How does a small helical protein grip a surface made mostly of loops, where charged groups sit beside oily ones? That is the problem at this site on a YigZ family protein, which mixes aromatic rings, basic side chains, an aspartate and a glycine-rich stretch. Every structure here, and the effect of every sequence change, is computed rather than measured.

The target: MSYKVLYQAGEDEIEEKKSRFIAHTLPVNSEDEAVAFLNKIKKEYWDARHNCYAYTIGRNNECTRCSDDGEPSGTAGRPILDVLLREEIHNCIVVVTRYFGGTLLGTGGLVRAYQAATQAGLAASSIIEKQFGKKLHLTTDYTGIGKLQYLIAQNQVFTLDTRYTDSVTIDLMVPEEKFADFCAQVTEATSGQAQMDSEDLEEFGIVNGEIIF

The starting binder, our first working design: QDLDDEIDEILRSIIRAIMDVFEDPEFQERLGDRNDDRIARADQRIRRRMREMRRMLLRLRRAQ

In silico complex, binder last:
């Protein structure tokens, strides 16, 4: 099972009735990281009246929070959080800084502006899917390699490394839901001759064809 | 660094107090026509002065 996380930070700005709404995103794995980023933004925009925010942390949203930071209740923090929850983005803080432009937006206008700013900031960001898998270390002779490479491709298993010595060693990342079946296919294809060693379950993602942890 | 943070918090509280007045609908009604232009220009001038004040306060801190 996979879930979306913020991978690379983004920044964008919108204007509504001359007010500026500046959105900053950051990947975060703890409330401490979220608070540190918020404080950094508040220092950078020390002359801004509002630095509203929301964050979602944990694959089950174990830690969520939002704040209106001087805006009318429910007009800023909750709208930001609603975008994160609707888009199902985890491990993310969004801070939206507002400079008043001289024209009041009203409650509805503020809600829409904070949502739009959040969407703009997220669009400038990189979002990826993470999933669970096990590293699998295969060692086999040269007669079995072609069948293994076919199985790797057919099962969409990810190759981390291949080493050629007097035997062939292949390090793989196998998605959790495919692990048992893939191992059974390897055993069948090599007549039980392949040595298989696996590691504990861990999270991984894929960016531009490369595994990230 | 703690003093820099206190300077920023004080300046932010001053900006908030001024902008609470500007965002008050009763105040905007009293200004009449083109009040958004007047408020925008005032905001620019206030922020510029606050940046100048911040620079001066930071220079005084470093001189100690």
């Amino acid at each position: 099972m996979s879930y979306k996380v913020l991978y690379q930070a983004g920044e964008d700005e919108i204007e509504e009735k001359k007010s500026r709404f500046i959105a900053h995103t950051l990947p975060v794995n703890s409330e401490d990281e979220a608070v540190a980023f918020l404080n950094k933004i508040k220092k950078e925009y020390w002359d801004a009246r509002h630095n509203c925010y929301a964050y979602t942390i944990g694959r089950n949203n174990e830690c969520t929070r939002c704040s209106d930071d001087g805006e009318p209740s429910g007009t800023a923090g909750r709208p930001i959080l609603d975008v994160l929850l609707r888009e199902e983005i985890h491990n993310c803080i969004v801070v939206v800084t507002r400079y008043f432009g001289g024209t009041l937006l009203g409650t509805g206008g503020l809600v829409r502006a904070y949502q739009a700013a959040t969407q703009a900031g997220l669009a400038a960001s990189s979002i990826i899917e993470k999933q669970f898998g096990k590293k699998l270390h295969l060692t086999t002779d040269y007669t079995g390699i072609g069948k293994l490479q076919y199985l790797i491709a057919q099962n969409q298993v990810f190759t981390l490394d291949t080493r050629y010595t007097d035997s062939v060693t292949i390090d793989l990342m196998v998605p959790e839901e495919k692990f048992a079946d893939f191992c059974a296919q390897v055993t069948e294809a090599t007549s039980g001759q392949a040595q298989m060693d696996s590691e504990d379950l861990e999270e991984f993602g894929i960016v531009n064809g490369e595994i990230i942890f | 660094q703690d003093l820099d943070d206190e300077i920023d918090e004080i300046l932010r509280s001053i900006i908030r107090a001024i902008m609470d007045v500007f965002e008050d609908p009763e105040f905007q009604e009293r200004l009449g026509d083109r009040n958004d232009d007047r408020i925008a220009r005032a905001d620019q001038r206030i922020r510029r002065r606050m940046r100048e004040m911040r620079r001066m306060l930071l220079r005084l801190r470093r001189a100690q």

The binder's first helix runs past target W46, R49 and F100. Its second helix touches target L104, and its third reaches from target K18 and G102 back to W46.

Does predicted binding go up, down or stay flat with D20->S in the binder? Down. D20, in the first helix, forms a salt bridge with target R49. Serine is shorter and uncharged, so losing that pairing may be why the mutant cannot be placed reliably on the target. D20 stays.

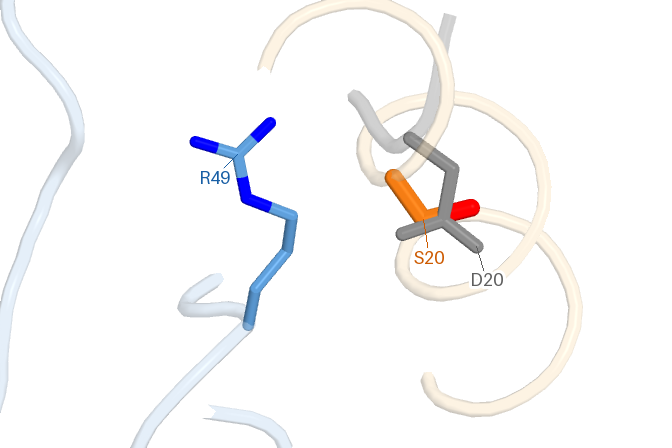
Binder D20->S beside target R49, with the old side chain gray, the new one orange and the target's residues blue. Here and below, any dashes link polar atoms that lie close in one sampled model; the text counts only contacts that most of the models share.

Is it worth making Q1->W and L11->F together? Not for binding, which is expected to stay about the same. Binder position 1 has no lasting contact either way, and F11 lies against target W46 as leucine does. Binder I15 gains contact with target R49, while binder R16 loses its hydrogen bond to that residue's backbone. Neither change is kept.

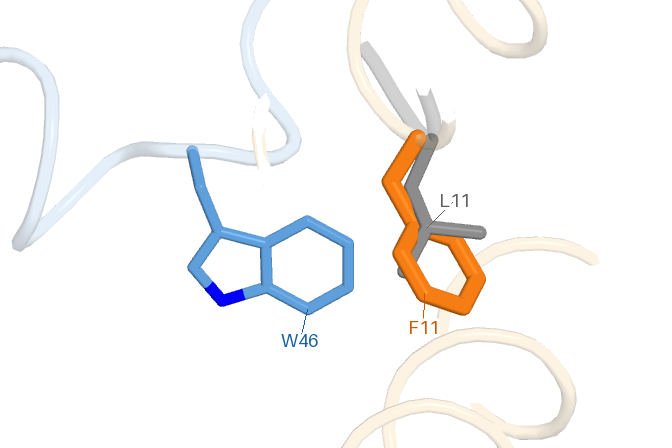
Binder L11->F beside target W46.

Do R47->E and R51->L tighten or loosen the modelled complex? They loosen it. In the third helix, binder R47 rests on target Y99, while R51 touches target W46 and pairs with D47. The mutant has no convincing fit, perhaps because it removes positive charge and adds an acid near target D47. The blame cannot be divided, and both arginines stay.

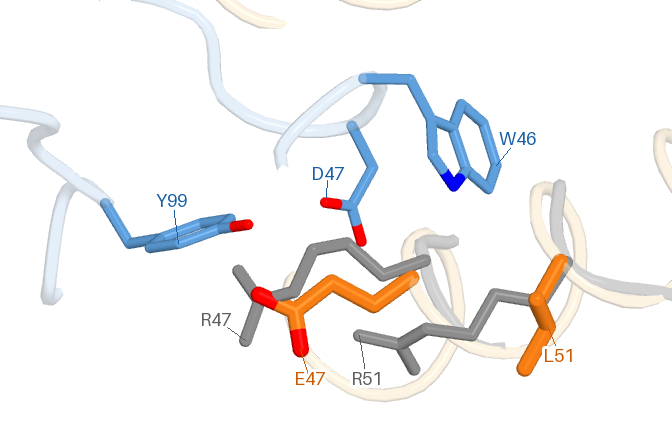
Binder R47->E and R51->L, laid onto the earlier design's pose, with target W46, D47 and Y99.

Is R47->P predicted to bind better, worse or the same as the working design? Worse. Proline lacks the backbone hydrogen a helix needs, and also arginine's reach toward target Y99. Either could explain the uncertain docking, and the change is dropped.

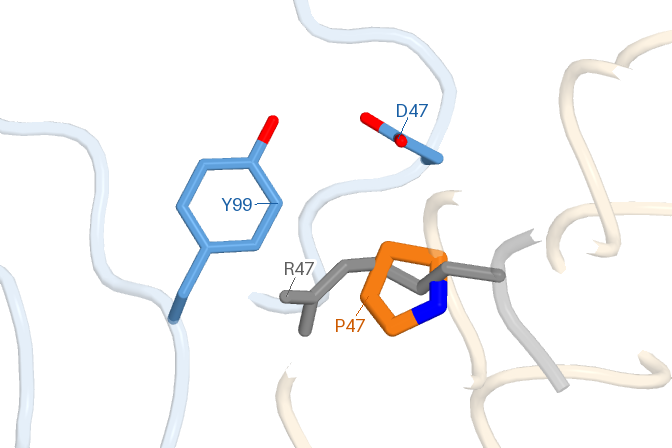
Binder R47->P with target D47 and Y99.

Suppose L11->E and E23->R enter the binder: what happens to binding? It is predicted to weaken, with no dependable arrangement of the partners. Binder L11 covers target W46, and E23 forms salt bridges with target R49 and R98. A charge against the ring and an arginine facing arginines are both plausible culprits. Neither is kept.

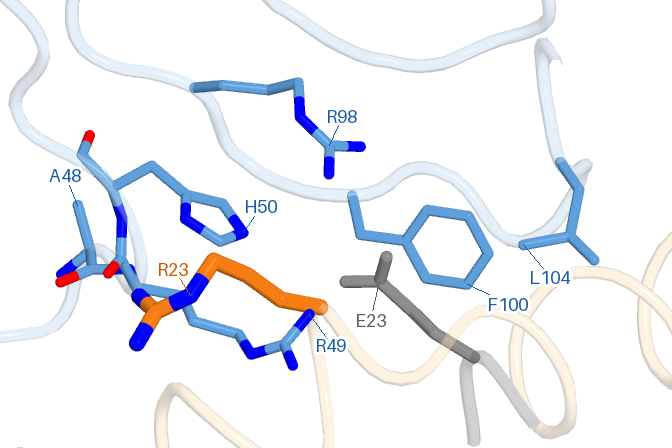
Binder E23->R, laid onto the earlier design's pose, with target R49, R98 and F100.

Does R51->P cost anything in binding? Yes, a loss is predicted. Binder R51 meets target W46 and D47, whereas the mutant finds no clear placement. Proline probably disturbs the third helix as well as removing those contacts, and R51 remains.

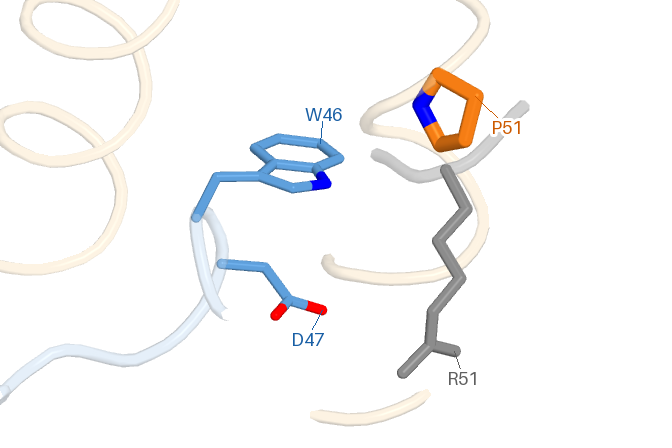
Binder R51->P with target W46 and D47.

Up, down or flat: where does R16->M send predicted binding? Up. Methionine still lies against target R49, and although position 16 gives up its hydrogen bond to that residue's backbone, binder M19 gains a backbone hydrogen bond to R49. A neutral chain likely preserves the packing without setting two positive charges together. M16 joins the working design.

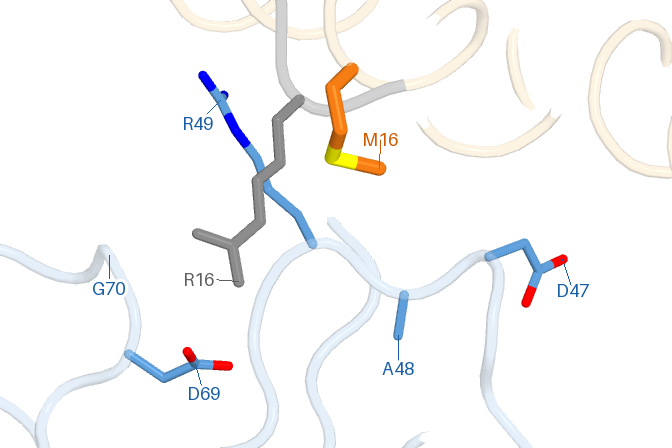
Binder R16->M with target D47, A48 and R49.

Is D37->P worth making? Probably not, as binding is predicted to fall sharply. Binder D37 forms a salt bridge with target K18, and the mutant has no trustworthy docked position. Lost charge and a strained third helix could both contribute. D37 stays.

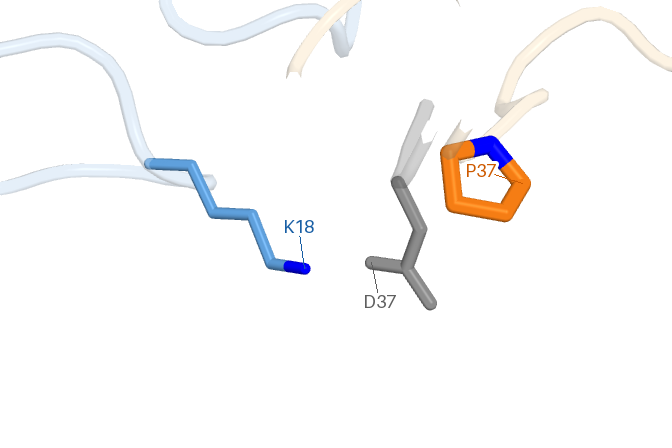
Binder D37->P beside target K18.

Do D8->Y and I15->Y tighten or loosen the computed complex? They loosen it greatly. In the first helix, binder D8 and I15 both touch target W46, and I15 also meets D47. The added rings may crowd this patch, but the mutant's placement is too uncertain to tell. Both are discarded.

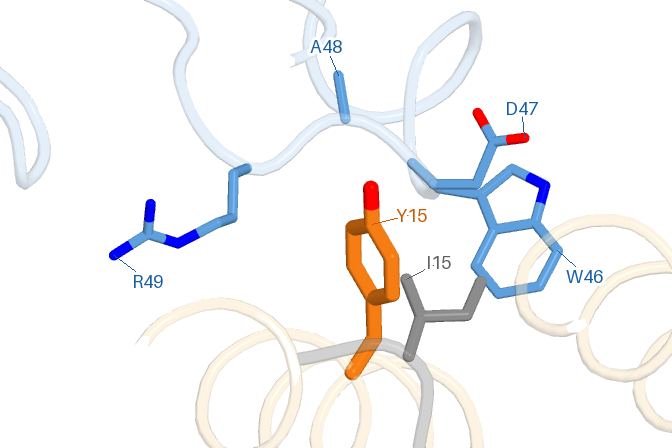
Binder I15->Y with target W46, D47, A48 and R49.

Is L11->A better, worse or the same for predicted binding? Far worse, with no settled fit. Alanine is probably too short to cover target W46 as leucine does. Since phenylalanine is tolerated in the earlier pair, binder position 11 seems to need hydrophobic bulk. Leucine stays.

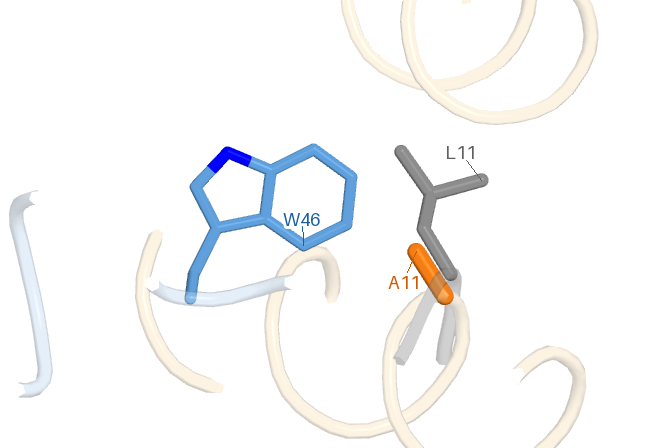
Binder L11->A beside target W46.

Suppose the binder takes D8->L and M19->Y: what follows? Binding is expected to weaken greatly, and the docking becomes doubtful. Binder D8 touches target W46, while M19 lies against target R49 and F100. A rigid ring may not fit where methionine bends, though the leucine could also be responsible. Neither carries forward.

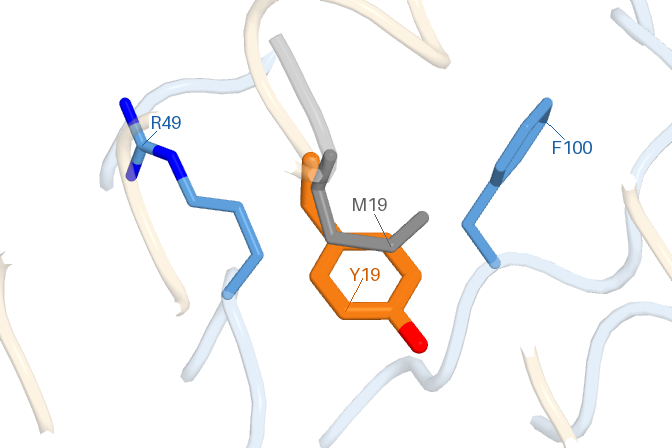
Binder M19->Y with target R49 and F100.

Does D36->N cost any binding? No, it brings a large predicted gain. In the working design, binder D36 hydrogen-bonds to target T103 and no longer has its initial salt bridge with target K18. Asparagine keeps the hydrogen bond and also nestles against target G102 and T103, while binder I39 gains contact with target F100. A neutral amide is probably easier than a charged acid to tuck against this loop. N36 is kept.

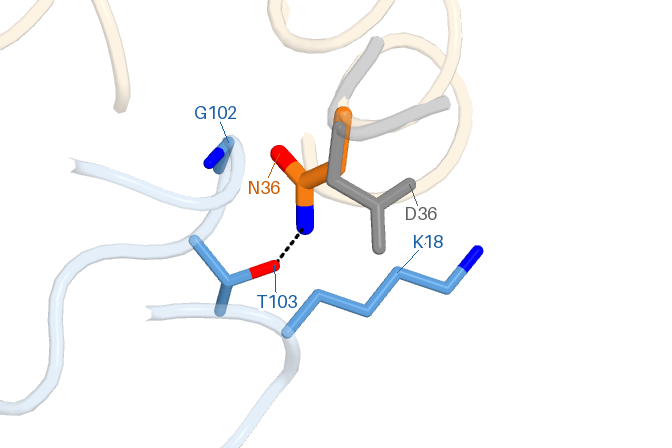
Binder D36->N with target K18, G102 and T103.

Does R51->Y move predicted binding up or down, or leave it flat? About flat. The salt bridge to target D47 becomes a hydrogen bond, and the ring touches target W46 and D47. Binder R12 gains contact with W46, while binder I39 loses target F100. The trades appear to cancel, and R51 stays.

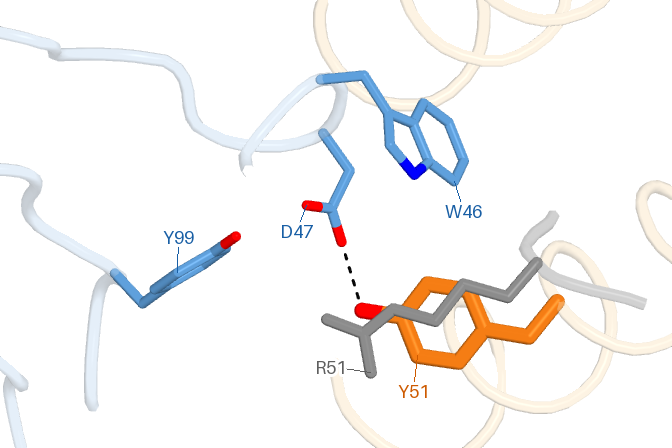
Binder R51->Y with target W46, D47 and Y99.

Is R51->H worth it? Not for binding, where little difference is expected. Like tyrosine, histidine leans on target W46 and D47 and hydrogen-bonds to D47, suggesting that the salt bridge is replaceable. The working design keeps arginine.

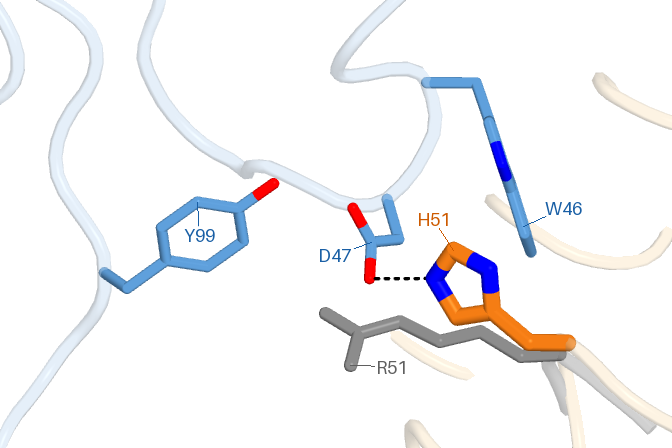
Binder R51->H with target W46, D47 and Y99.

Does E23->Q tighten or loosen the modelled complex? It loosens it. Glutamine still touches target F100 and hydrogen-bonds to target R49 and H50, but the salt bridges to R49 and R98 are gone. With shape nearly unchanged, the negative charge is probably what matters. E23 stays.

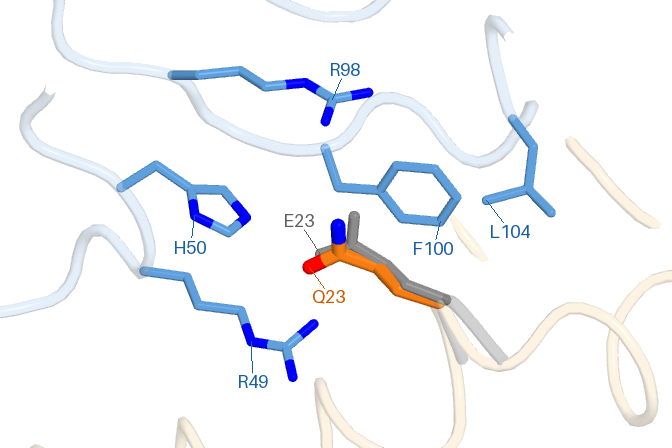
Binder E23->Q with target R49, H50, R98 and F100.

Are D8->T and A40->N together better, worse or the same for predicted binding? Better. Binder T8 keeps contact with target W46, and N40, in the third helix, rests against target G101, which alanine only grazes. Binder R12 also gains contact with W46. The improvement comes although binder positions 5 and 8 lose their salt bridges to target K43, and I39 parts from target F100. Neither change can be credited alone, and both are kept.

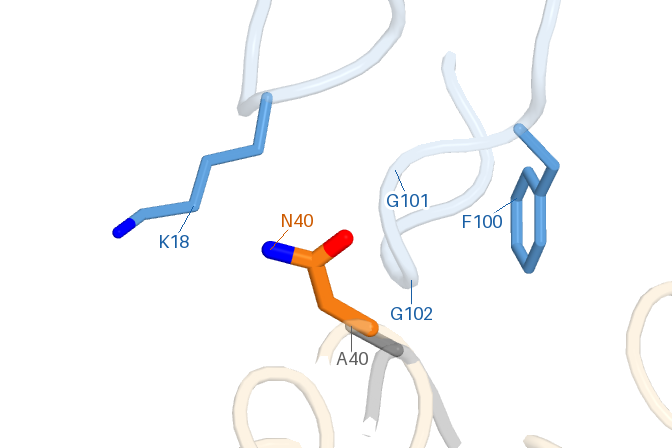
Binder A40->N with target K18, F100, G101 and G102.

Suppose R47->I is introduced: how does binding respond? It is predicted to weaken. Isoleucine touches target D47 and Y99 but cannot supply arginine's hydrogen bond to the D47 backbone, a likely reason for the decline. Binder M19 also loses contact with target F100, though binder R51 gains a hydrogen bond to target Y99. R47 stays.

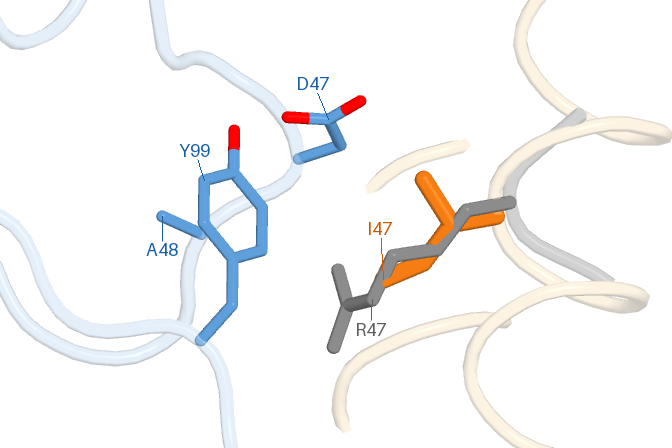
Binder R47->I with target D47, A48 and Y99.

The best design overall carries D8->T, R16->M, D36->N and A40->N. It is predicted to bind far better than the start, and its interface is modelled with confidence.

Its sequence: QDLDDEITEILRSIIMAIMDVFEDPEFQERLGDRNNDRINRADQRIRRRMREMRRMLLRLRRAQ

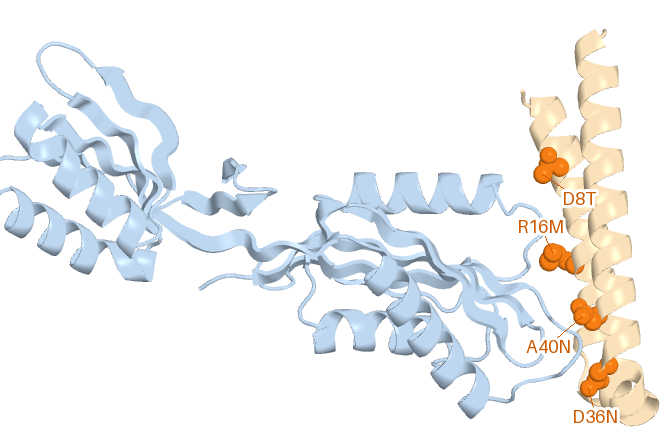
The whole final complex, with the target pale blue, the binder pale orange and the side chains that differ from the start as orange spheres.

The predictions favor a binder that covers target W46 with hydrophobic side chains, as L11 and I15 do. Around target R49 and F100 they favor flexible, neutral methionines at binder positions 16 and 19, with acids at 20 and 23 to pair with target R49 and, from position 23, R98. Along the target's G101 to T103 loop they favor a neutral amide at binder position 36, and perhaps at 40, which is tested only alongside T8. Near target D47 and Y99, arginine is preferred at binder position 47, while 51 accepts arginine, tyrosine or histidine, each able to donate a hydrogen bond.

The same predictions argue against proline in the binder's third helix, shrinking L11, and removing the charge of D20 or E23. Tyrosine at binder position 15 or 19 also deserves caution, although each appears only with another change.